Nanobody mutations against a bacterial RNA methyltransferase

The surface this nanobody covers on its target, a bacterial RNA methyltransferase or one domain of it, is made mostly of strands and loops. It is rich in methionine and aromatic residues, with charged side chains among them.

Target sequence: MAYAENDGQRIRDALGDRDDVEEKGMFGGLCFMVRGHMAVGLTAAELMVRVGPDAWEAALAEPFARQMDFTGKSMKGFVYVDPAGWSAKKDLAKWVACGVAHAEKLADED

Starting nanobody: QVQLVESGGGLVQPGRSLRLSCAASGYDIGGLIAAWYRQAPGKQRELVASIDDDGTTDYADSVKGRFTISRDNGKNTVYLQMNSLKPEDTAVYYCNVALGDYWGQGTQVTVSS

The predicted pose of the binder on its target:
């Protein structure tokens, strides 16, 4: 696995007592699915959060958040958050809530 | 055991078409976002096309109208149909799933007369 197990557990704790979460091992990381939609992902270096297009500009303005830019093109609706941005429990909980909120919105539109 | 294998590249003349495939094994790609990237010699890897879990697609401006990303979750496979190929499309093409840091070996596409 390319991610720290303790970081995965912190995300599980922030998700809490939900019965609509599935963990999917992904190539180089771990993805947390909420109601069948990607919400939050974890790599060795970063937290990935699917905030959606409406919240994207606001999320990018947050400290330690940056666009997912592998080639100079960003993936709209997604941010990477550097470890400093989720080292505190309250900061991780904030980001997890953002990803959960968008996944729930997508599920309501299904 | 989890692998992404790109295939379908080759040497073709300008104006021709190729269809790339990205087969995932040991891992179900359903519900995940998939993307194609490319890297030309001496350049950074760039996003070409993406398809999300709802089937919504997005494309780099340089390929809009010529390339089509698609997926067949029953075959656990992502495709890139590349029409009207140009020399500037020459690159190694990589697929990516769930926006992770894992990259396969890619498939070479060369467009030359």

All structures and outcomes here are computed, and none has been checked by experiment. Residues are numbered sequentially along each chain, without an antibody numbering scheme. Mutations are always in the binder, whose variable loops are CDR1, CDR2 and CDR3. Each design is made from and compared with the incumbent, the best design so far.

1. Q: What happens when Tyr27 to Arg and Leu32 to Ile in CDR1 join Gly100 to Leu in CDR3?

A: The predicted effect is negative. Neither the starting nanobody nor this design can be placed reliably on the target, so contacts offer no explanation.

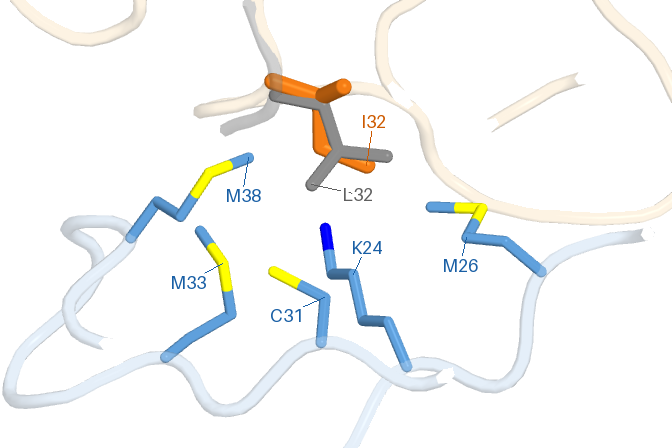
Leu32 to Ile near target Lys24, Met26 and Met33, with old side chains gray, new ones orange and target residues blue. Dashes in these pictures mark polar contacts in a single prediction; only those that persist from model to model count as bonds in the text.

2. Q: How does Tyr27 to Gln fare with Asp28 to Tyr and, in CDR3, Tyr102 to Leu?

A: Predicted binding is reduced. Two aromatic rings go and another appears, but the placement stays uncertain and no single mutation can be blamed.

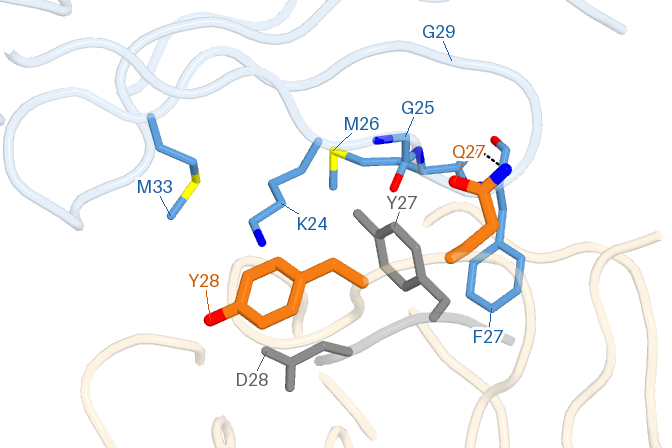
Tyr27 to Gln and Asp28 to Tyr near target Lys24, Met26 and Phe27.

3. Q: What does Asp101 to Thr do in CDR3?

A: It is predicted to be damaging. A negative charge is removed, but without a dependable model of the complex its role is unknown.

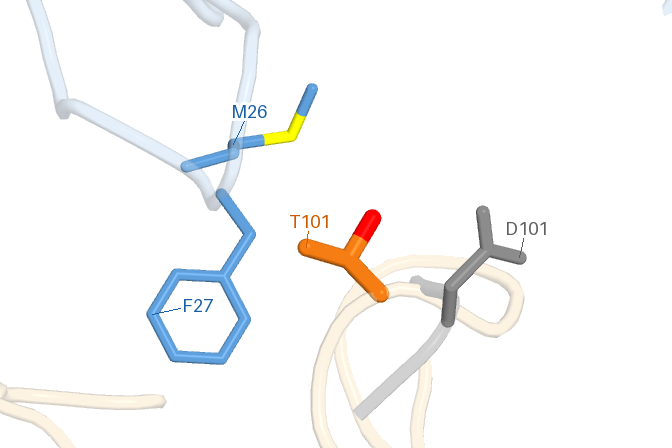
Asp101 to Thr near target Met26 and Phe27, with the old binder laid onto the new pose.

4. Q: What follows from Ile29 to Phe in CDR1?

A: Predicted binding is essentially unchanged. The larger, aromatic side chain leaves the placement unresolved, and the starting nanobody remains the incumbent.

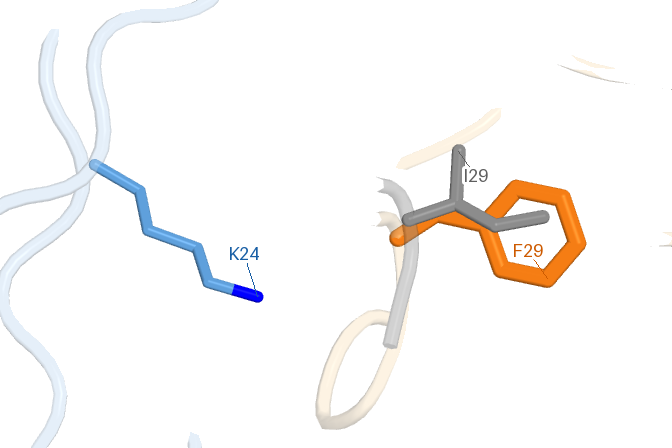
Ile29 to Phe near target Lys24.

5. Q: How does the model respond to Asp58 to His in CDR2?

A: The modelled interaction gets weaker. Losing the acid could matter near target lysines, but neither structure is reliable enough to show this.

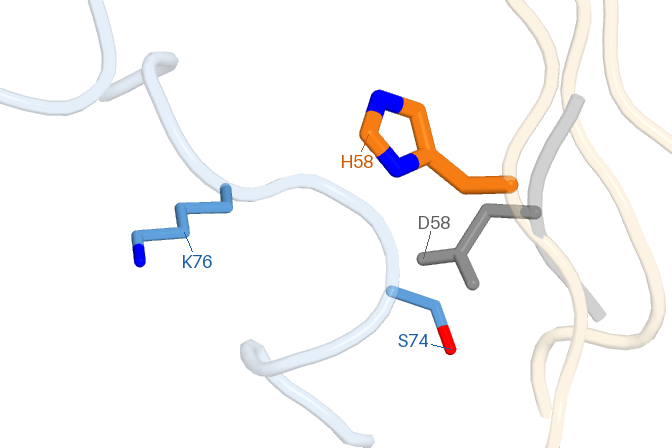
Asp58 to His near target Ser74 and Lys76.

6. Q: What is the effect of Gly100 to Ile in CDR3?

A: Predicted binding is improved, making this the incumbent. The nanobody now has a credible placement, with Ile100 against target Met26, Gly29 and Thr43. A branched hydrophobic side chain probably fills space that glycine leaves empty, and may stiffen the loop. Leucine here did not rescue design 1, though it came with other mutations.

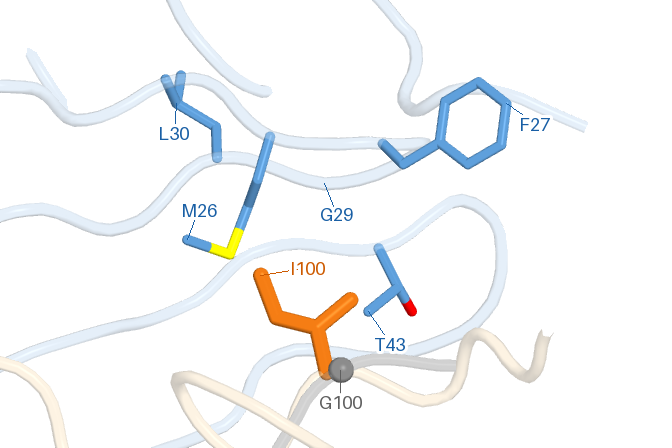
Gly100 to Ile near target Met26, Gly29 and Thr43.

7. Q: What comes of Gly30 to Asn in CDR1 with Leu99 to Phe and Tyr102 to Lys in CDR3?

A: The modelled interface deteriorates. In the incumbent, the Gly30 backbone hydrogen-bonds to target Lys24, Leu99 lies against target Met68, Met75 and Phe78, and Tyr102 meets target Phe27. The new design has no trustworthy placement, so the cause cannot be singled out.

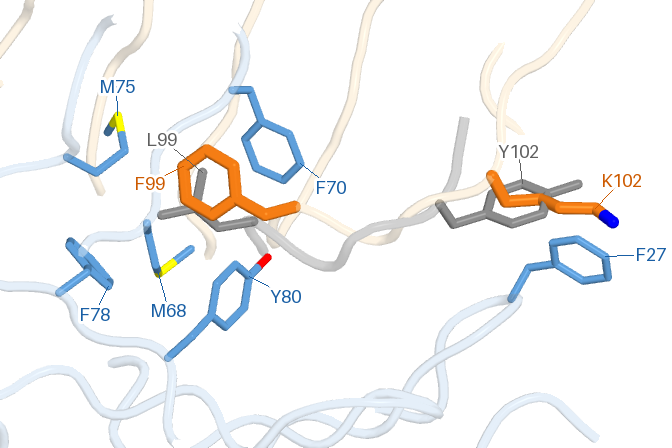
Leu99 to Phe and Tyr102 to Lys near target Phe27, Met68 and Phe78.

8. Q: What results from Ile29 to Val and Leu32 to Pro in CDR1, plus Val97 to Ile in CDR3?

A: The set is predicted to be tolerated, but the incumbent stays. Leu32 nestles against target Lys24, Met33 and Met38, whereas proline only grazes that area. Positions 29 and 97 lose marginal contacts. Binder Asp53 gains a hydrogen bond to the target Met38 backbone, perhaps offsetting the losses.

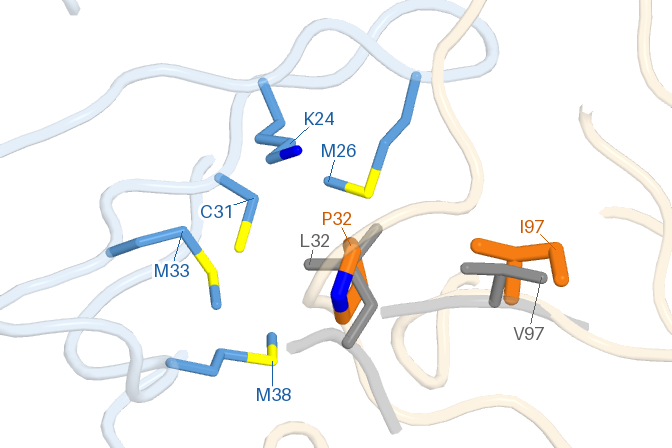
Leu32 to Pro and Val97 to Ile near target Lys24, Met26 and Met33.

9. Q: What does Gly31 to Lys do in CDR1?

A: Its predicted effect is negative. Gly31 brushes target Met33, Gly36 and Met38, and with lysine the placement becomes uncertain. There may be too little room for a long charged side chain, or the loop may need glycine's flexibility.

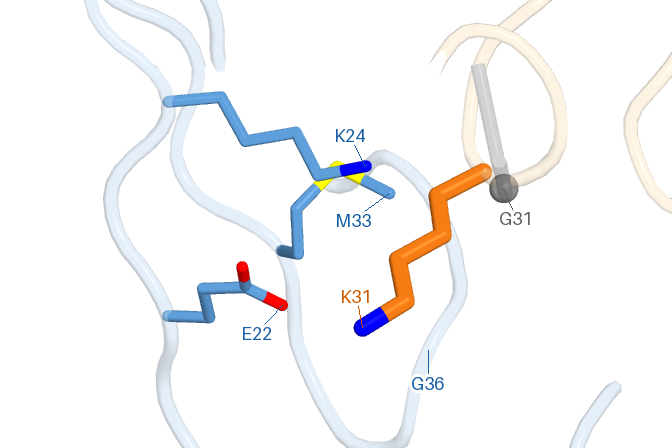
Gly31 to Lys near target Met33 and Gly36, with the variant laid onto the earlier pose.

10. Q: How does Asp53 to Leu in CDR2 turn out?

A: Predicted binding is sharply reduced. Asp53 forms a salt bridge with target Arg50 and a hydrogen bond to target His37. Leucine's side chain can do neither, which probably explains why the model no longer settles on a placement.

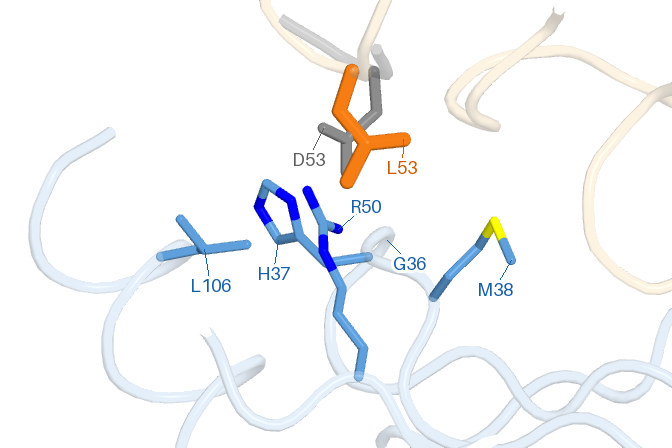
Asp53 to Leu near target His37 and Arg50, with the variant laid onto the earlier pose.

11. Q: What happens in CDR3 with Ala98 to Ile, Leu99 to Phe and Tyr102 to Lys?

A: The modelled interaction gets stronger, and this becomes the incumbent. The nanobody shifts. Where Ala98 met target Met26, Ile98 reaches target Met38 and Phe70. Phe99 leaves leucine's site for one including target Met26, Cys31, Met38 and Thr43, and bonds backbone to backbone with target Gly28. Lys102 has no lasting contact. Design 7 had Asn30 and Ala98 but was otherwise identical, so the larger hydrophobic group at 98 may help Phe99 fit.

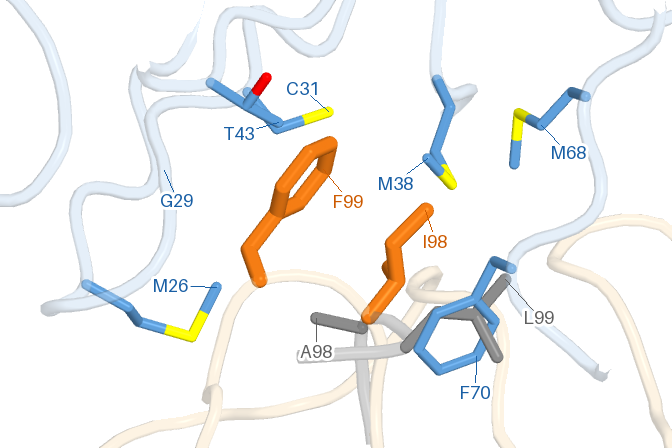
Leu99 to Phe and Ala98 to Ile near target Met26, Met38 and Phe70, with the old binder laid onto the new pose.

12. Q: How do Gly30 to Asn and Ile33 to Leu in CDR1 fare with Asp58 to Asn in CDR2?

A: They are predicted to be severely damaging. In the incumbent, Ile33 rests on target Met38, Phe70, Met75 and Phe78, and Asp58 forms a salt bridge with target Lys73. Reshaping one while neutralizing the other may be too much, but the new placement is too doubtful to tell.

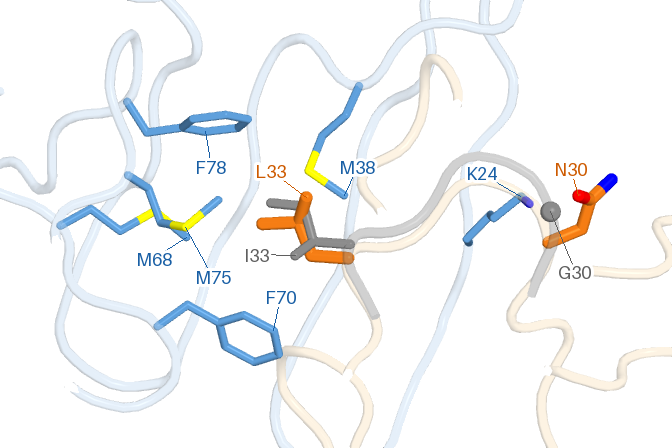
Ile33 to Leu and Gly30 to Asn near target Lys24, Met38 and Phe78.

13. Q: What follows when Gly30 to Asn accompanies Asp52 to Thr and Asp54 to Glu in CDR2?

A: Predicted binding is about the same, and the incumbent stays. Asn30 keeps the backbone hydrogen bond to target Lys24. Thr52 gives up aspartate's salt bridge with target Arg50, while the longer Glu54 forms one. The acid apparently can come from either position.

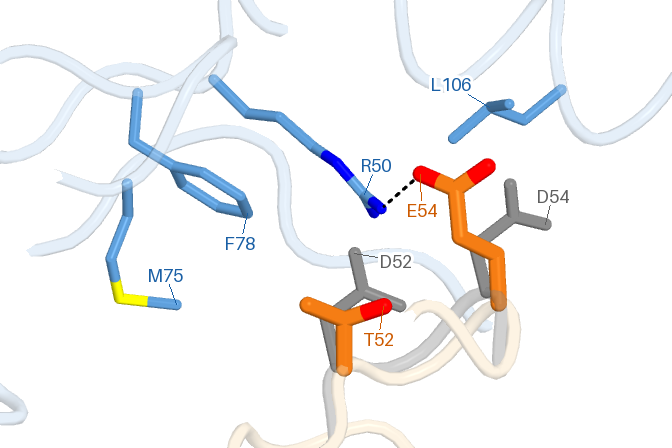
Asp54 to Glu and Asp52 to Thr near target Arg50 and Met75.

14. Q: What is the result of Asp52 to Thr, Asp58 to Asn and Ile98 to Leu?

A: The predicted effect is neutral, leaving the incumbent in place. Positions 52 and 58 lose their salt bridges to target Arg50 and Lys73, so neither seems essential here. Leu98 keeps target Phe70 and trades Met38 for Met68, remaining in hydrophobic surroundings.

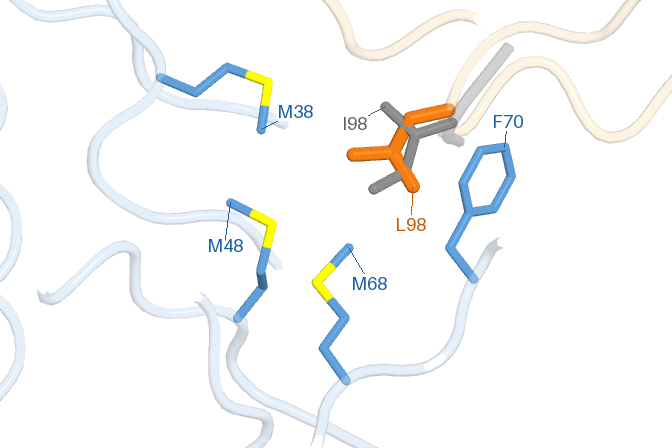
Ile98 to Leu near target Met38, Met68 and Phe70.

15. Q: What comes of Asp28 to Asn, Asp53 to Thr and Phe99 to Leu, spread over the three loops?

A: The modelled interface deteriorates badly, and no reliable placement remains. The mutations remove the acids paired with target Lys24 and Arg50, along with the ring lying against target Met26 and Cys31. Design 10 suggests that losing Asp53 could be enough, though each may contribute.

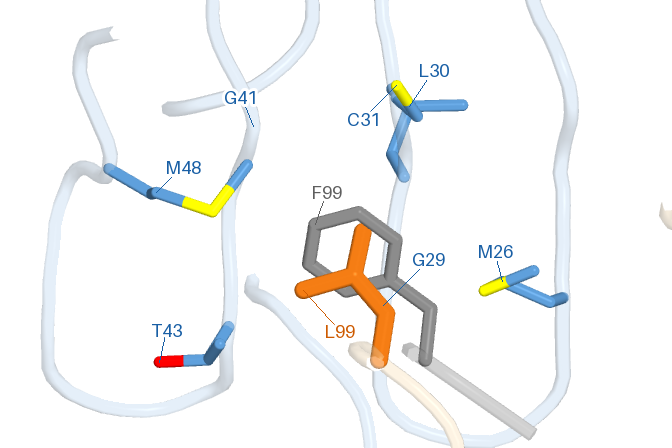
Phe99 to Leu near target Met26, Cys31 and Thr43.

16. Q: What happens in CDR1 with Gly30 to Asn, Ile33 to Leu and Ala34 to Leu?

A: Predicted binding is greatly improved, giving a new incumbent. Asn30 retains the bond to target Lys24, and Leu33 keeps target Met38 and Phe78 while leaving Phe70 and Met75. The nanobody shifts, bringing its framework residues Tyr37 and Glu46 against target Phe70 and Thr71, respectively. Leu34, like the alanine, has no lasting target contact, so it may act by reshaping the binder. This is unproven, since the design differs from design 12 both in having Leu34 and in keeping Asp58.

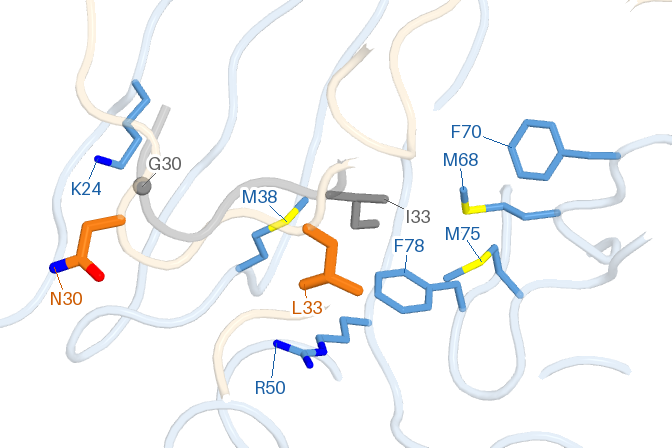
Ile33 to Leu and Gly30 to Asn near target Lys24, Met38 and Phe78.

17. Q: How does CDR3 respond to Phe99 to Ile, Ile100 to Gly and Lys102 to Tyr?

A: The modelled interaction gets much weaker. Phe99 fills a broad pocket including target Met26, Cys31, Met38, Met48 and Met68, while Ile99 reaches only Leu30, Cys31 and Met48. Gly100 gives up isoleucine's packing on target Met26, Gly28 and Gly29, and binder Asp28 loses its salt bridge. Tyr102 adds hydrogen bonds to the target backbone, but these apparently cannot compensate.

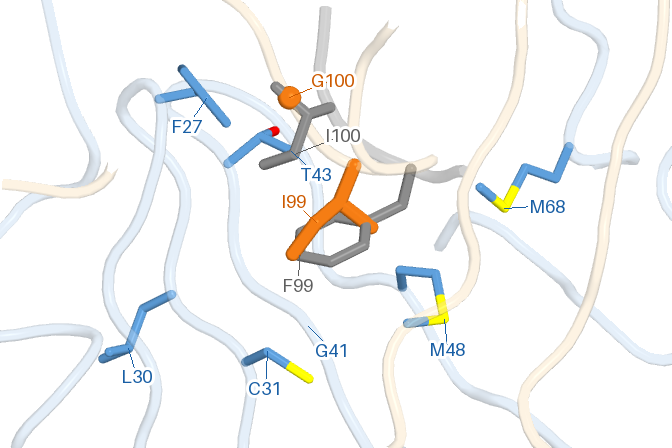
Phe99 to Ile and Ile100 to Gly near target Phe27, Cys31 and Met48.

18. Q: What is the effect of Gly31 to Ile, Asp53 to His and Ile100 to Tyr?

A: The predicted effect is strongly negative, and the placement becomes uncertain. Position 53 again loses the acid facing target Arg50. Added bulk may also crowd target Met33 and Gly36 at position 31, or Met26 and Gly29 at position 100. These causes cannot be separated.

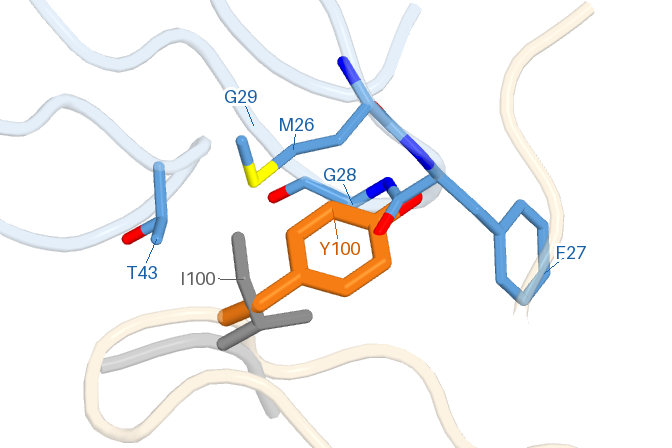
Ile100 to Tyr near target Met26, Gly28 and Gly29, with the variant laid onto the earlier pose.

The best overall is design 16, which also carries the mutations of designs 6 and 11. Its interface is modelled with confidence, and its predicted binding is far better than the starting nanobody's.

Final nanobody: QVQLVESGGGLVQPGRSLRLSCAASGYDINGLLLAWYRQAPGKQRELVASIDDDGTTDYADSVKGRFTISRDNGKNTVYLQMNSLKPEDTAVYYCNVIFIDKWGQGTQVTVSS

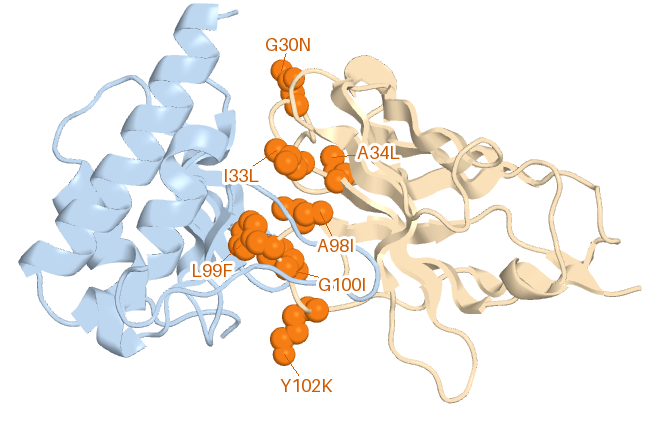
The final complex, with the target pale blue, the binder pale orange and side chains that differ from the start as orange spheres.

The predictions favor a hydrophobic CDR3 on this target's methionine-rich face: Ile or Leu at 98 near target Met68, Phe at 99 in the pocket around target Cys31 and Met38, and Ile at 100 against target Met26 and Gly29. In CDR1 they favor leucines at 32 and 33 on target Met38 and its neighbors, with Asn30 and Leu34 accompanying Leu33 as a set. Among the charged contacts, Asp53 facing target Arg50 and His37 has the clearest support, while Asp28 pairs with target Lys24. The acids at 52 and 58 appear more replaceable.

The predictions argue against removing the acid at 53, enlarging Gly31, or shrinking 99 and 100 together. They also favor judging mutations in combination, since the same ones can appear in both a gain and a loss.